Scientist: The target is the lipopolysaccharide export system protein LptA from Spiribacter.

Target sequence: MTRLRELGGLGTLALALLLLPATPATAQEQGPVRLSADRAEVDNRSGTSVYRGDVVLTRGPARITGEVMWVYTNEQRELERVEVEGEPATYRQQPEGDGQLVEAEAPRMEYYASGPERVLLLQGGRLWQGENQVRGETITYFVADERVEAERGADGDDRIEVTVFPEREEGG

Starting minibinder: EIEVEVEEEDKDSLVLVFSSKGKKFPLTIKHKFTDEERKEFIKEIKEGYKESKGKKPVTFYLK

The predicted pose of the binder on its target:
């Protein structure tokens, strides 16, 4: 039967700019940041970048979206902080292993890569973790601990609201 | 089995842990509670959470 024609090289050019991280088996090397936006302004002297228009940032299992995003890096060019605004800005963490899916939205969010790694939902946030939901003026999600803090606004506009869905027992 | 535990109490915060089917949802409420307000809030959460029986979402508000 006819021999297969395999002229290589065809697939090597697709998405060559996709930088897959070296598999970091070590703790808390948080992987490469991938960012998509309509416009970008990079200031190499300050380590600050501004992205506008359907901004999407991904890093490992985390995804942040918004309309405007400010990205800050430290002296080693590692991600330090992200600030995002949108209508709403969104956050999603798809777990690996046994973690629960976390989704969140707020008009403004701040992600901190250390000290500890956390996401702040500001100006009225909502967060879902598994089947549970929290609303508050300020919500902080601590990524490593999978813990949530919620705080009410001073004027009562964004009361803390917690909704939990208890698991139903089988048959009684 | 479902339950809620109070993990930590301070003047400025309350740490709750909701448990269901071996999954835990720890939540810190940052609020300056009076002693009376805190006790009433905890009581309402525990009673509501137990009585839900998985048939409906249980919603709590900080008043």
């Amino acid at each position: 039967m006819t021999r297969l024609r395999e002229l290589g090289g065809l697939g090597t050019l697709a998405l060559a700019l996709l930088l897959l991280p070296a598999t970091p088996a070590t703790a808390q090397e948080q992987g490469p940041v991938r960012l998509s936006a309509d416009r970008a302004e990079v200031d190499n002297r300050s380590g600050t970048s501004v992205y506008r228009g359907d901004v999407v940032l991904t890093r490992g299992p985390a995804r942040i979206t918004g309309e405007v995003m400010w990205v800050y890096t430290n002296e080693q060019r590692e991600l330090e902080r992200v600030e995002v605004e949108g209508e709403p800005a969104t956050y999603r963490q798809q777990p690996e292993g046994d973690g629960q899916l976390v989704e969140a939205e707020a008009p403004r969010m701040e992600y901190y890569a250390s000290g500890p790694e956390r996401v702040l939902l500001l100006q009225g946030g909502r967060l879902w973790q598994g089947e549970n939901q929290v609303r508050g003026e300020t919500i902080t999600y601590f990524v490593a601990d999978e813990r949530v803090e919620a705080e009410r606004g001073a004027d009562g506009d964004d009361r803390i609201e917690v909704t939990v869905f208890p698991e139903r027992e089988e048959g009684g | 089995e479902i339950e809620v535990e109070v993990e930590e109490e301070d003047k400025d915060s309350l740490v709750l842990v909701f448990s269901s089917k071996g999954k835990k949802f720890p939540l810190t409420i940052k609020h300056k509670f009076t002693d009376e307000e805190r006790k009433e809030f905890i009581k309402e959460i525990k009673e509501g959470y137990k009585e839900s029986k998985g048939k409906k979402p249980v919603t709590f508000y900080l008043k």

Colleague: Every structure here, and every verdict on whether binding rises, falls or holds, is computed rather than measured.

Scientist: The first step mutates the binder with E1K, K30N and F60S. Glu1 grazes target Glu169, Lys30 lies against target Glu149 and Glu151, and the backbones of Lys30 and Phe60 pair with target Ala150 and Val162. Is this variant predicted to be the better binder?

Colleague: No, predicted worse, with no reliable bound structure. Losing a positive charge beside two target glutamates may hurt, as may losing a large hydrophobic ring, but the effects can't be separated.

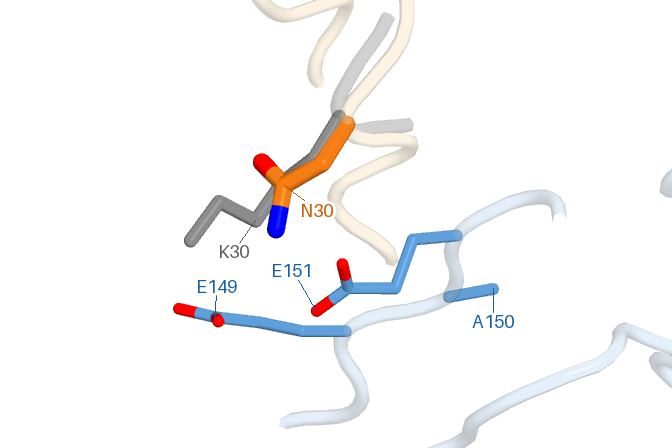
K30N beside target Glu149, Ala150 and Glu151, with the old side chain gray, the new one orange and target residues blue. Throughout, dashed lines are the polar contacts of just the one model drawn; only those that persist from model to model count as bonds in the text.

Scientist: Next come K30E, V58I and L62F. Besides Lys30, these replace binder Val58 and Leu62, which pair backbones with target Val164 and Ile160 and touch target Pro166 and Arg152, respectively. Real talk, is this bad news for binding?

Colleague: Yes, predicted binding suffers badly, and the binder's placement is uncertain. Glu30 could repel the target's glutamates, though the two bulkier side chains may contribute.

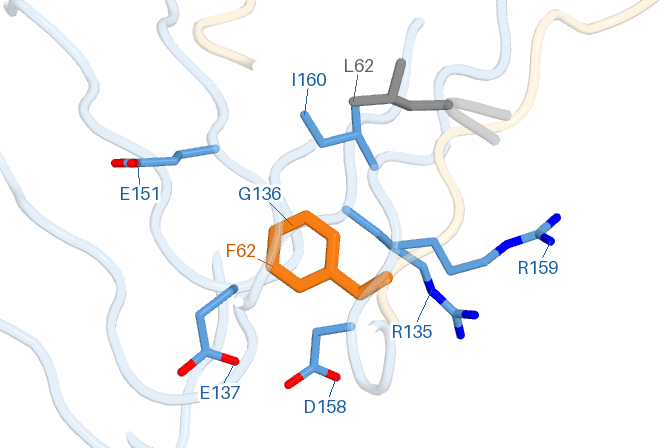
L62F, overlaid on the earlier design's pose, near target Glu151, Arg159 and Ile160.

Scientist: Now K30E comes with L27I and V58T. Binder Leu27 nestles against target Val134, Val148 and Val162, Lys30 meets the target's glutamate pair, and Val58 touches target Pro166. Does this outperform the working design, still the starting sequence?

Colleague: No, it is predicted to underperform by a wide margin, with no dependable pose. Both K30E variants fare very poorly, which fits charge repulsion, although neither isolates it.

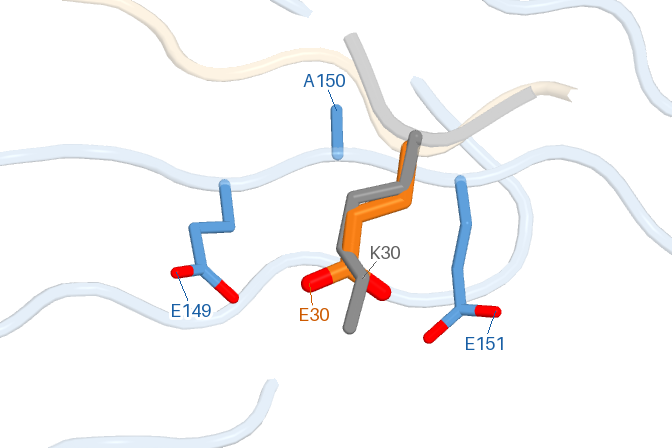
K30E with target Glu149, Ala150 and Glu151.

Scientist: L27Y alone replaces the binder leucine lying on those target valines. Is it an upgrade over the working design?

Colleague: No, it's a predicted downgrade, and no convincing complex emerges. Tyrosine is probably too large or too polar for that hydrophobic patch.

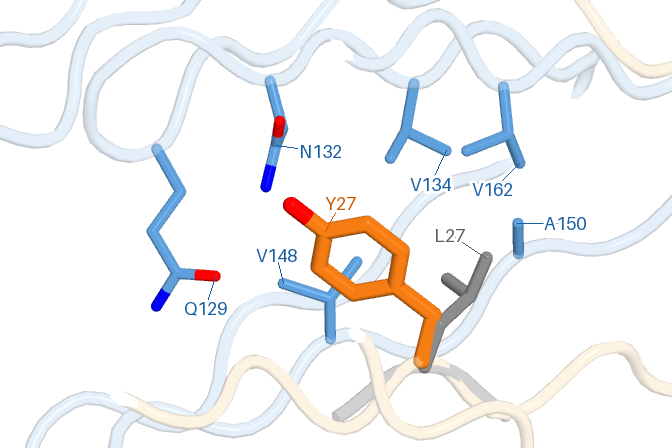
L27Y among target Val134, Val148 and Val162.

Scientist: Suppose L27Y is paired with I29A, which shortens the binder side chain touching target Ile160. What is the expected binding outcome?

Colleague: Probably greatly diminished binding, again without a trustworthy pose. The predicted drop exceeds that of L27Y alone, suggesting that Ile29 supplies useful hydrophobic bulk.

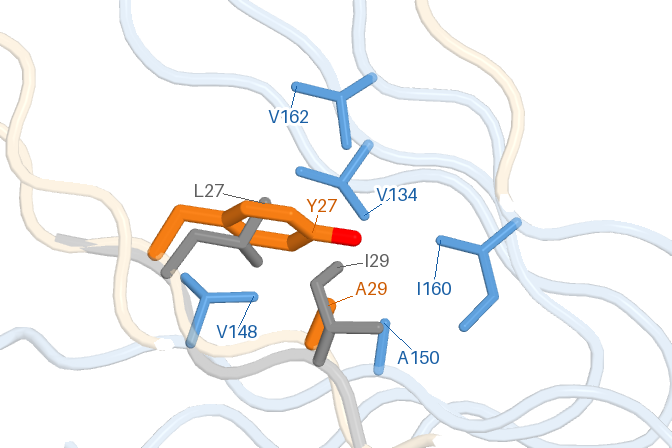
L27Y and I29A with target Val134, Val148, Ile160 and Val162.

Scientist: Take E7M, F25L and Y61M. Binder Glu7 forms a salt bridge with target Arg147, Phe25 covers target Gln129, Asn132, Val134 and Val164, and Tyr61 rests on target Arg159 and Glu161. True or false: these mutations would cost some binding.

Colleague: True, binding is predicted to fall. Met7 makes no lasting contact, Leu25 reaches only target Gln100 and Gln129, and Met61 keeps only target Glu161. Elsewhere, binder Ile2 and Ser20 gain contacts while Ile29 and Leu62 lose some. Taking the ring off the target's valines is one plausible cause among several.

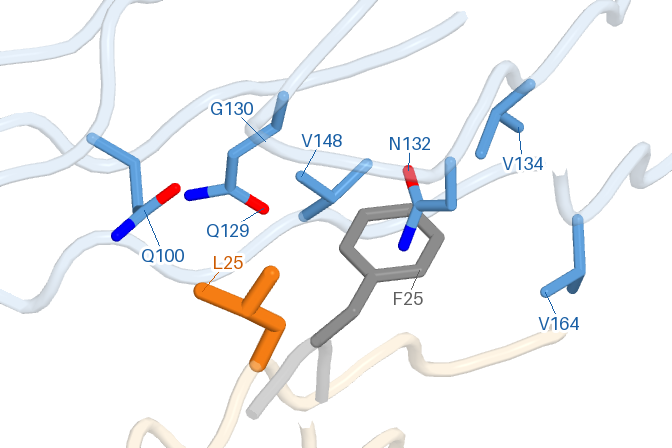
F25L near target Gln100, Gln129, Val134 and Val164.

Scientist: Binder Val15 only brushes target Arg147. Is the V15K variant predicted to bind better?

Colleague: No, predicted comparable, so it isn't kept. Lys15 finds no steady partner, which may explain the tolerance. Binder Lys24 gains a backbone hydrogen bond to target Gln100, while Ile29 leaves target Ile160.

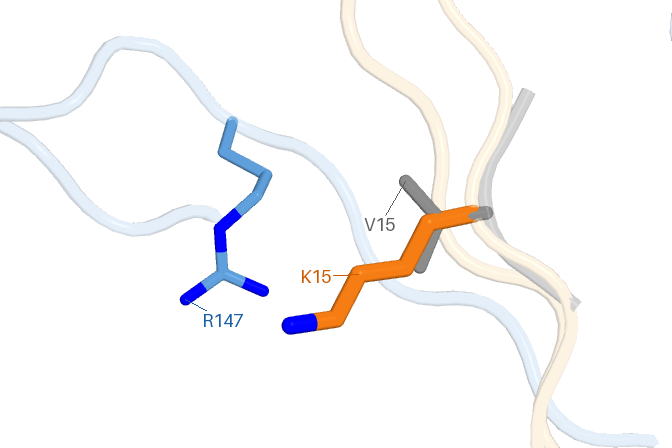
V15K beside target Arg147.

Scientist: Binder Thr28 pairs its backbone with target Val148 and Ala150 and leans on target Glu149. Is T28Y bad news for binding?

Colleague: Yes, modelled binding suffers severely, and no clear pose remains. A bulky ring may keep the binder and target strands from pairing.

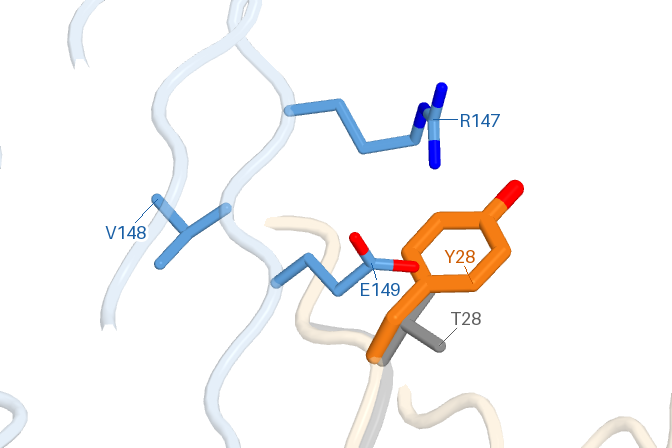
T28Y with target Arg147, Val148 and Glu149.

Scientist: Binder Phe18 sits against target Val164. Does the F18W variant outperform the working design?

Colleague: No, it underperforms in the prediction. Its contacts can't be read reliably, but the larger indole may crowd a space that suits phenylalanine.

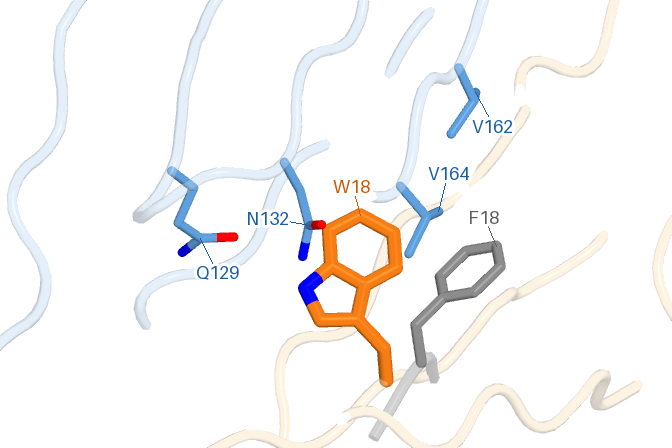
F18W near target Gln129, Asn132, Val162 and Val164.

Scientist: F25Y and I29Q alter the binder ring on target Val134 and Val164 and the isoleucine on target Ile160. Is that an upgrade?

Colleague: No, it's a steep predicted downgrade, with the bound position unresolved. Both mutations bring polar groups to hydrophobic contacts, where shedding water is probably costly. Either could dominate.

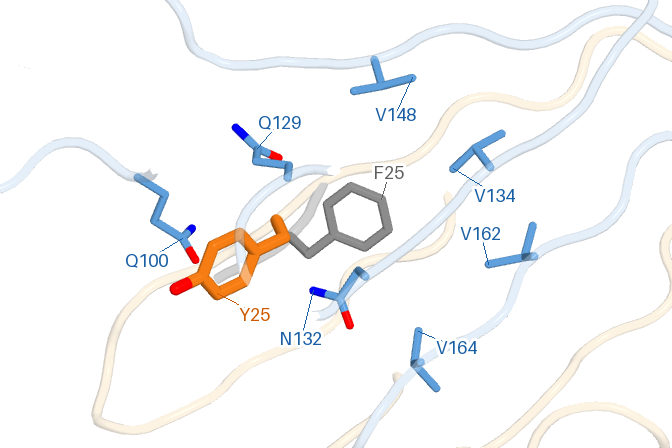
F25Y, overlaid on the earlier design's pose, with target Gln129, Asn132, Val134 and Val164.

Scientist: L27D replaces the binder leucine on target Val134, Val148 and Val162 with aspartate. What outcome is expected?

Colleague: Much weaker binding is expected, with no credible pose. Burying a charge among valines is probably costly, and together with L27Y this suggests a need for a modest, nonpolar side chain.

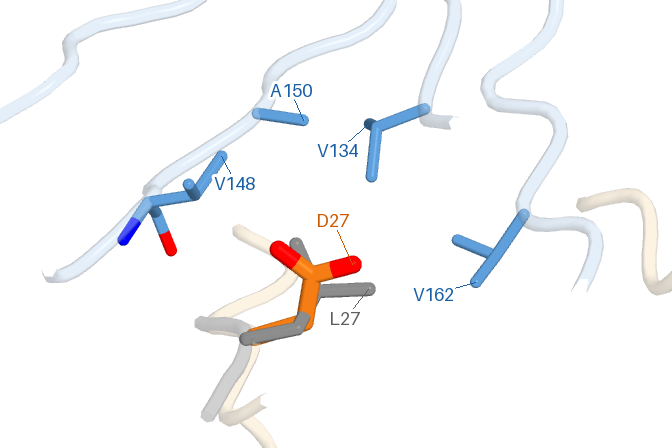
L27D among target Val134, Val148 and Val162.

Scientist: Binder Tyr61 lies across target Arg159 and Glu161. True or false: Y61Q would cost some binding.

Colleague: False; predicted binding is retained, though the mutation isn't adopted. Gln61 leaves target Arg159 but touches and hydrogen-bonds to target Glu161, perhaps an even trade on this polar surface.

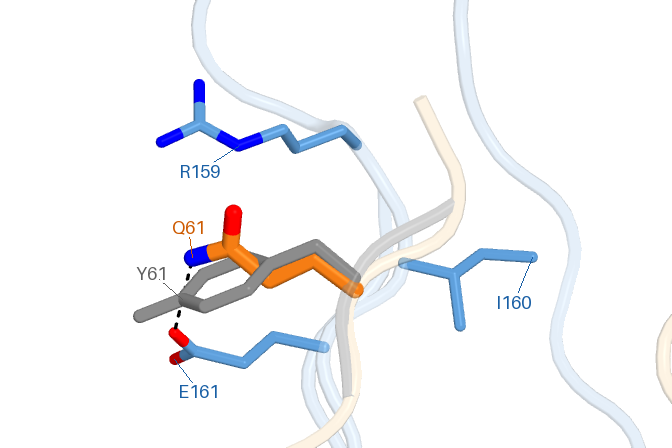
Y61Q with target Arg159, Ile160 and Glu161.

Scientist: This step combines T28Y, F60Y and Y61W. Binder Thr28 pairs its backbone with target Val148 and Ala150, Phe60 does so with target Val162, and Tyr61 touches target Arg159 and Glu161. Is this variant predicted to be better?

Colleague: No, predicted far worse, with no well-defined complex. T28Y alone does similar damage, so crowding by Tyr28 could be enough to explain it, and the result says little about the other two mutations.

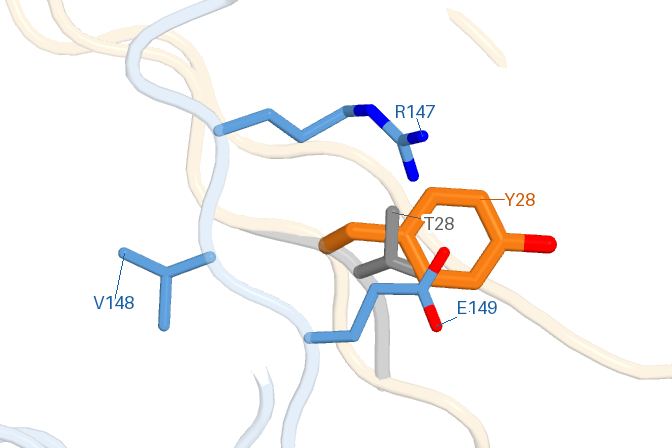
T28Y beside target Arg147, Val148 and Glu149.

Scientist: F18W returns with K21S. Binder Phe18 touches target Val164, and Lys21 just skims target Glu167. Is this bad news?

Colleague: Yes, computed binding suffers, and the pose is uncertain. The result resembles F18W alone, so tryptophan is the likelier cause.

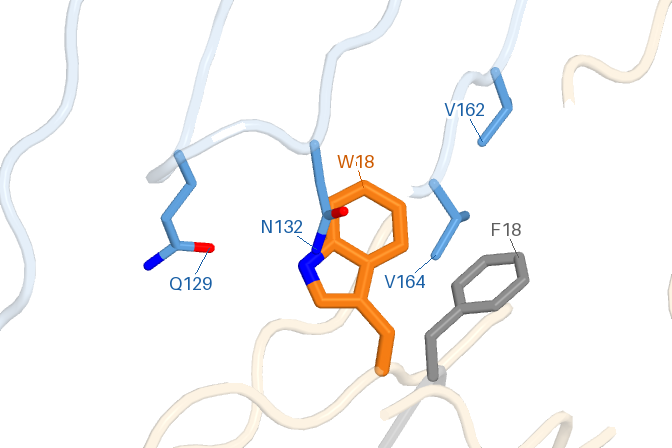
F18W with target Asn132, Val162 and Val164.

Scientist: E7P and F18N replace the binder's salt-bridge partner for target Arg147 and its ring on target Val164. Does this outperform the working design?

Colleague: No, it is predicted to underperform, without a settled pose. Proline may disrupt the binder's first strand, and asparagine may be too polar at position 18.

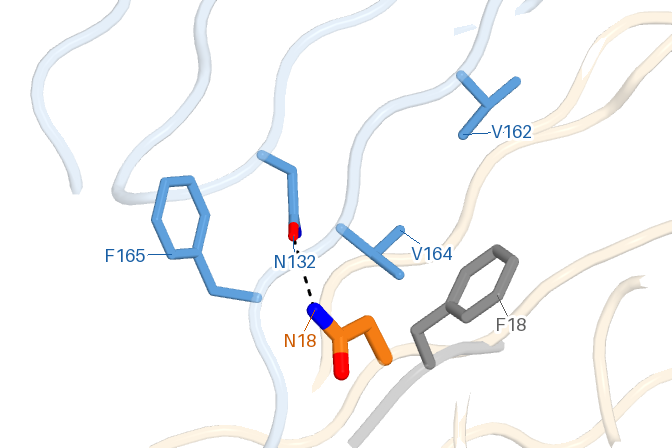
F18N near target Val162, Val164 and Phe165.

Scientist: Binder Lys55 sits in a loop with no lasting target contact. Is K55E an upgrade?

Colleague: Yes, it's a predicted upgrade and becomes the working design. Glu55 has no steady partner either, while Phe25 leaves target Val164 and Pro26 loses its backbone bond to target Val148. The contacts don't explain the gain.

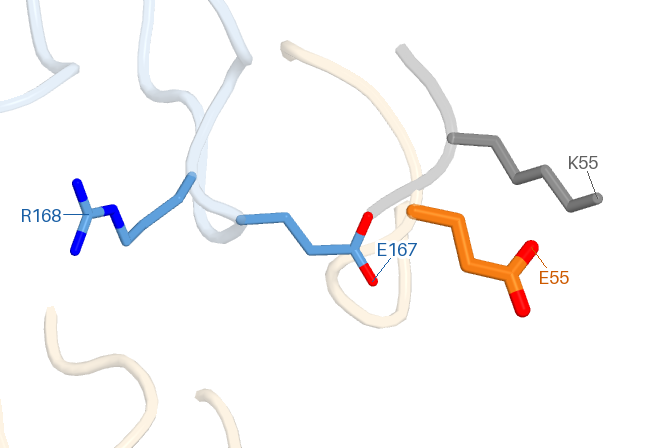
K55E with target Glu167 and Arg168.

Scientist: On that background come K23R, P26L and Y49F. Binder Lys23 has no stable contact, Pro26 touches target Arg147, and Tyr49 meets target Val164 and Pro166. What is the expected outcome?

Colleague: Greatly improved binding is expected, and all three are kept. Arg23 touches target Gln100 and forms a salt bridge with target Glu167. Leu26 restores the backbone bond to target Val148, and Phe49 keeps target Val164. Binder Lys21 also gains a salt bridge to target Glu169, while Glu7 loses its own. Better strand pairing and charge matching may both help, but no mutation is isolated.

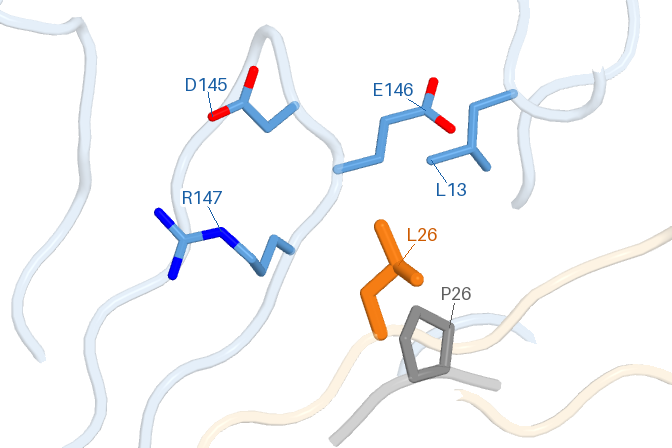
P26L beside target Asp145, Glu146 and Arg147.

Scientist: Next are I2L and V15K. Binder Ile2 touches target Val164, Phe165 and Pro166, while Val15 has no steady contact. True or false: these would cost some binding.

Colleague: False; predicted binding rises, and both carry forward. Leu2 keeps the same partners and Lys15 has none. Binder Phe25 regains target Gln129, while Phe49 leaves target Val164. V15K was neutral earlier, hinting at a better fit for leucine, but the background differs.

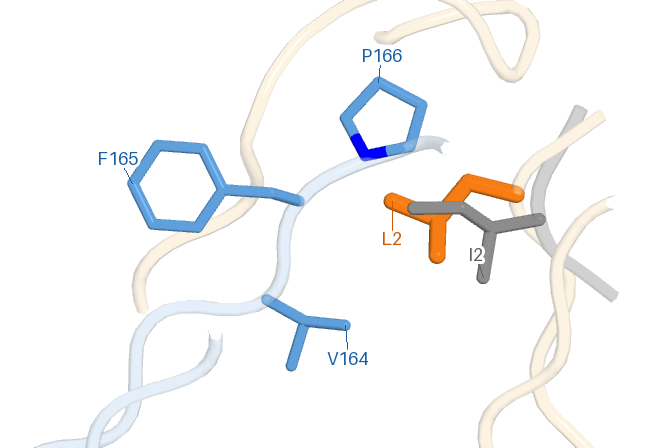
I2L with target Val164, Phe165 and Pro166.

Scientist: L27V and T28V change the binder leucine on the target's valines and the threonine paired with target Val148 and Ala150. Is this variant predicted to be better?

Colleague: No, predicted comparable, so the working design stands. Val27 keeps only target Val134, while Val28 preserves the backbone bonds and touches target Arg147 and Glu149. Binder Glu9 gains a salt bridge to target Arg147, and Phe18 reaches target Val162. Valine suits strands, and these gains may offset the lost packing.

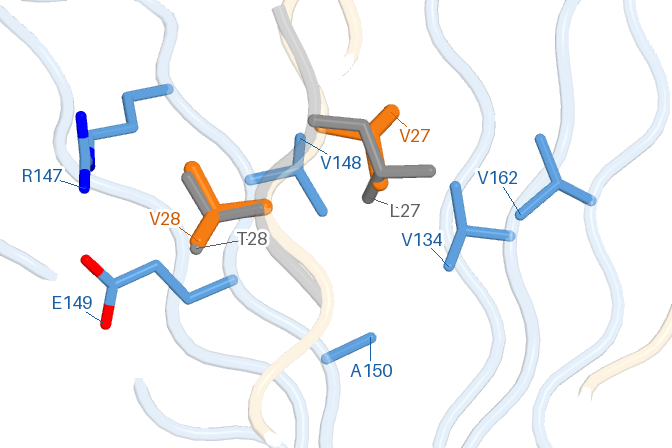
T28V and L27V with target Val134, Arg147, Val148 and Glu149.

Scientist: Which design comes out best overall?

Colleague: The one carrying I2L, V15K, K23R, P26L, Y49F and K55E. It is predicted to bind far better than the start, with a confidently modelled interface.

Final sequence: ELEVEVEEEDKDSLKLVFSSKGRKFLLTIKHKFTDEERKEFIKEIKEGFKESKGEKPVTFYLK

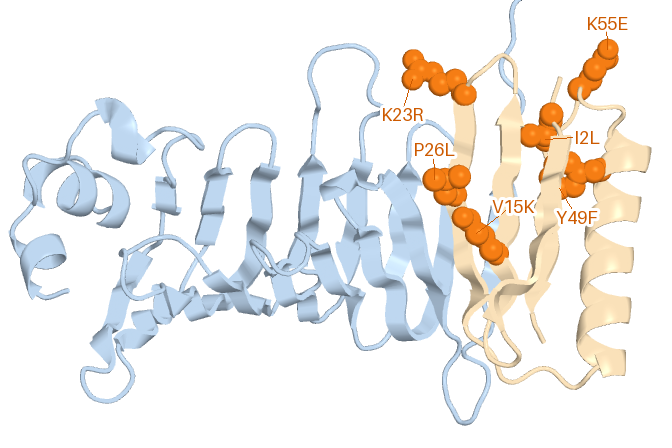
The final complex, with the target pale blue, the binder pale orange and side chains that differ from the start as orange spheres.

Scientist: So what does this target want from a binder?

Colleague: The predictions favor two binder strands pairing with the target's backbone: positions 26, 28 and 30 along target Val148 and Ala150, and positions 58, 60 and 62 along target Val164, Val162 and Ile160. Hydrophobic binder residues Leu2, Phe18, Phe25, Leu27 and Ile29 cover the target's valines and Ile160. Around them, positive charges at binder positions 21, 23 and 30 meet target glutamates, while position 61 accepts tyrosine or glutamine.

On the binder, the predictions favor compact threonine or valine at 28 and disfavor tyrosine there, tyrosine or aspartate at 27, and tryptophan at 18. Glutamate at 30 and small or polar residues at 29 also look best avoided, though that evidence comes only from combined mutations.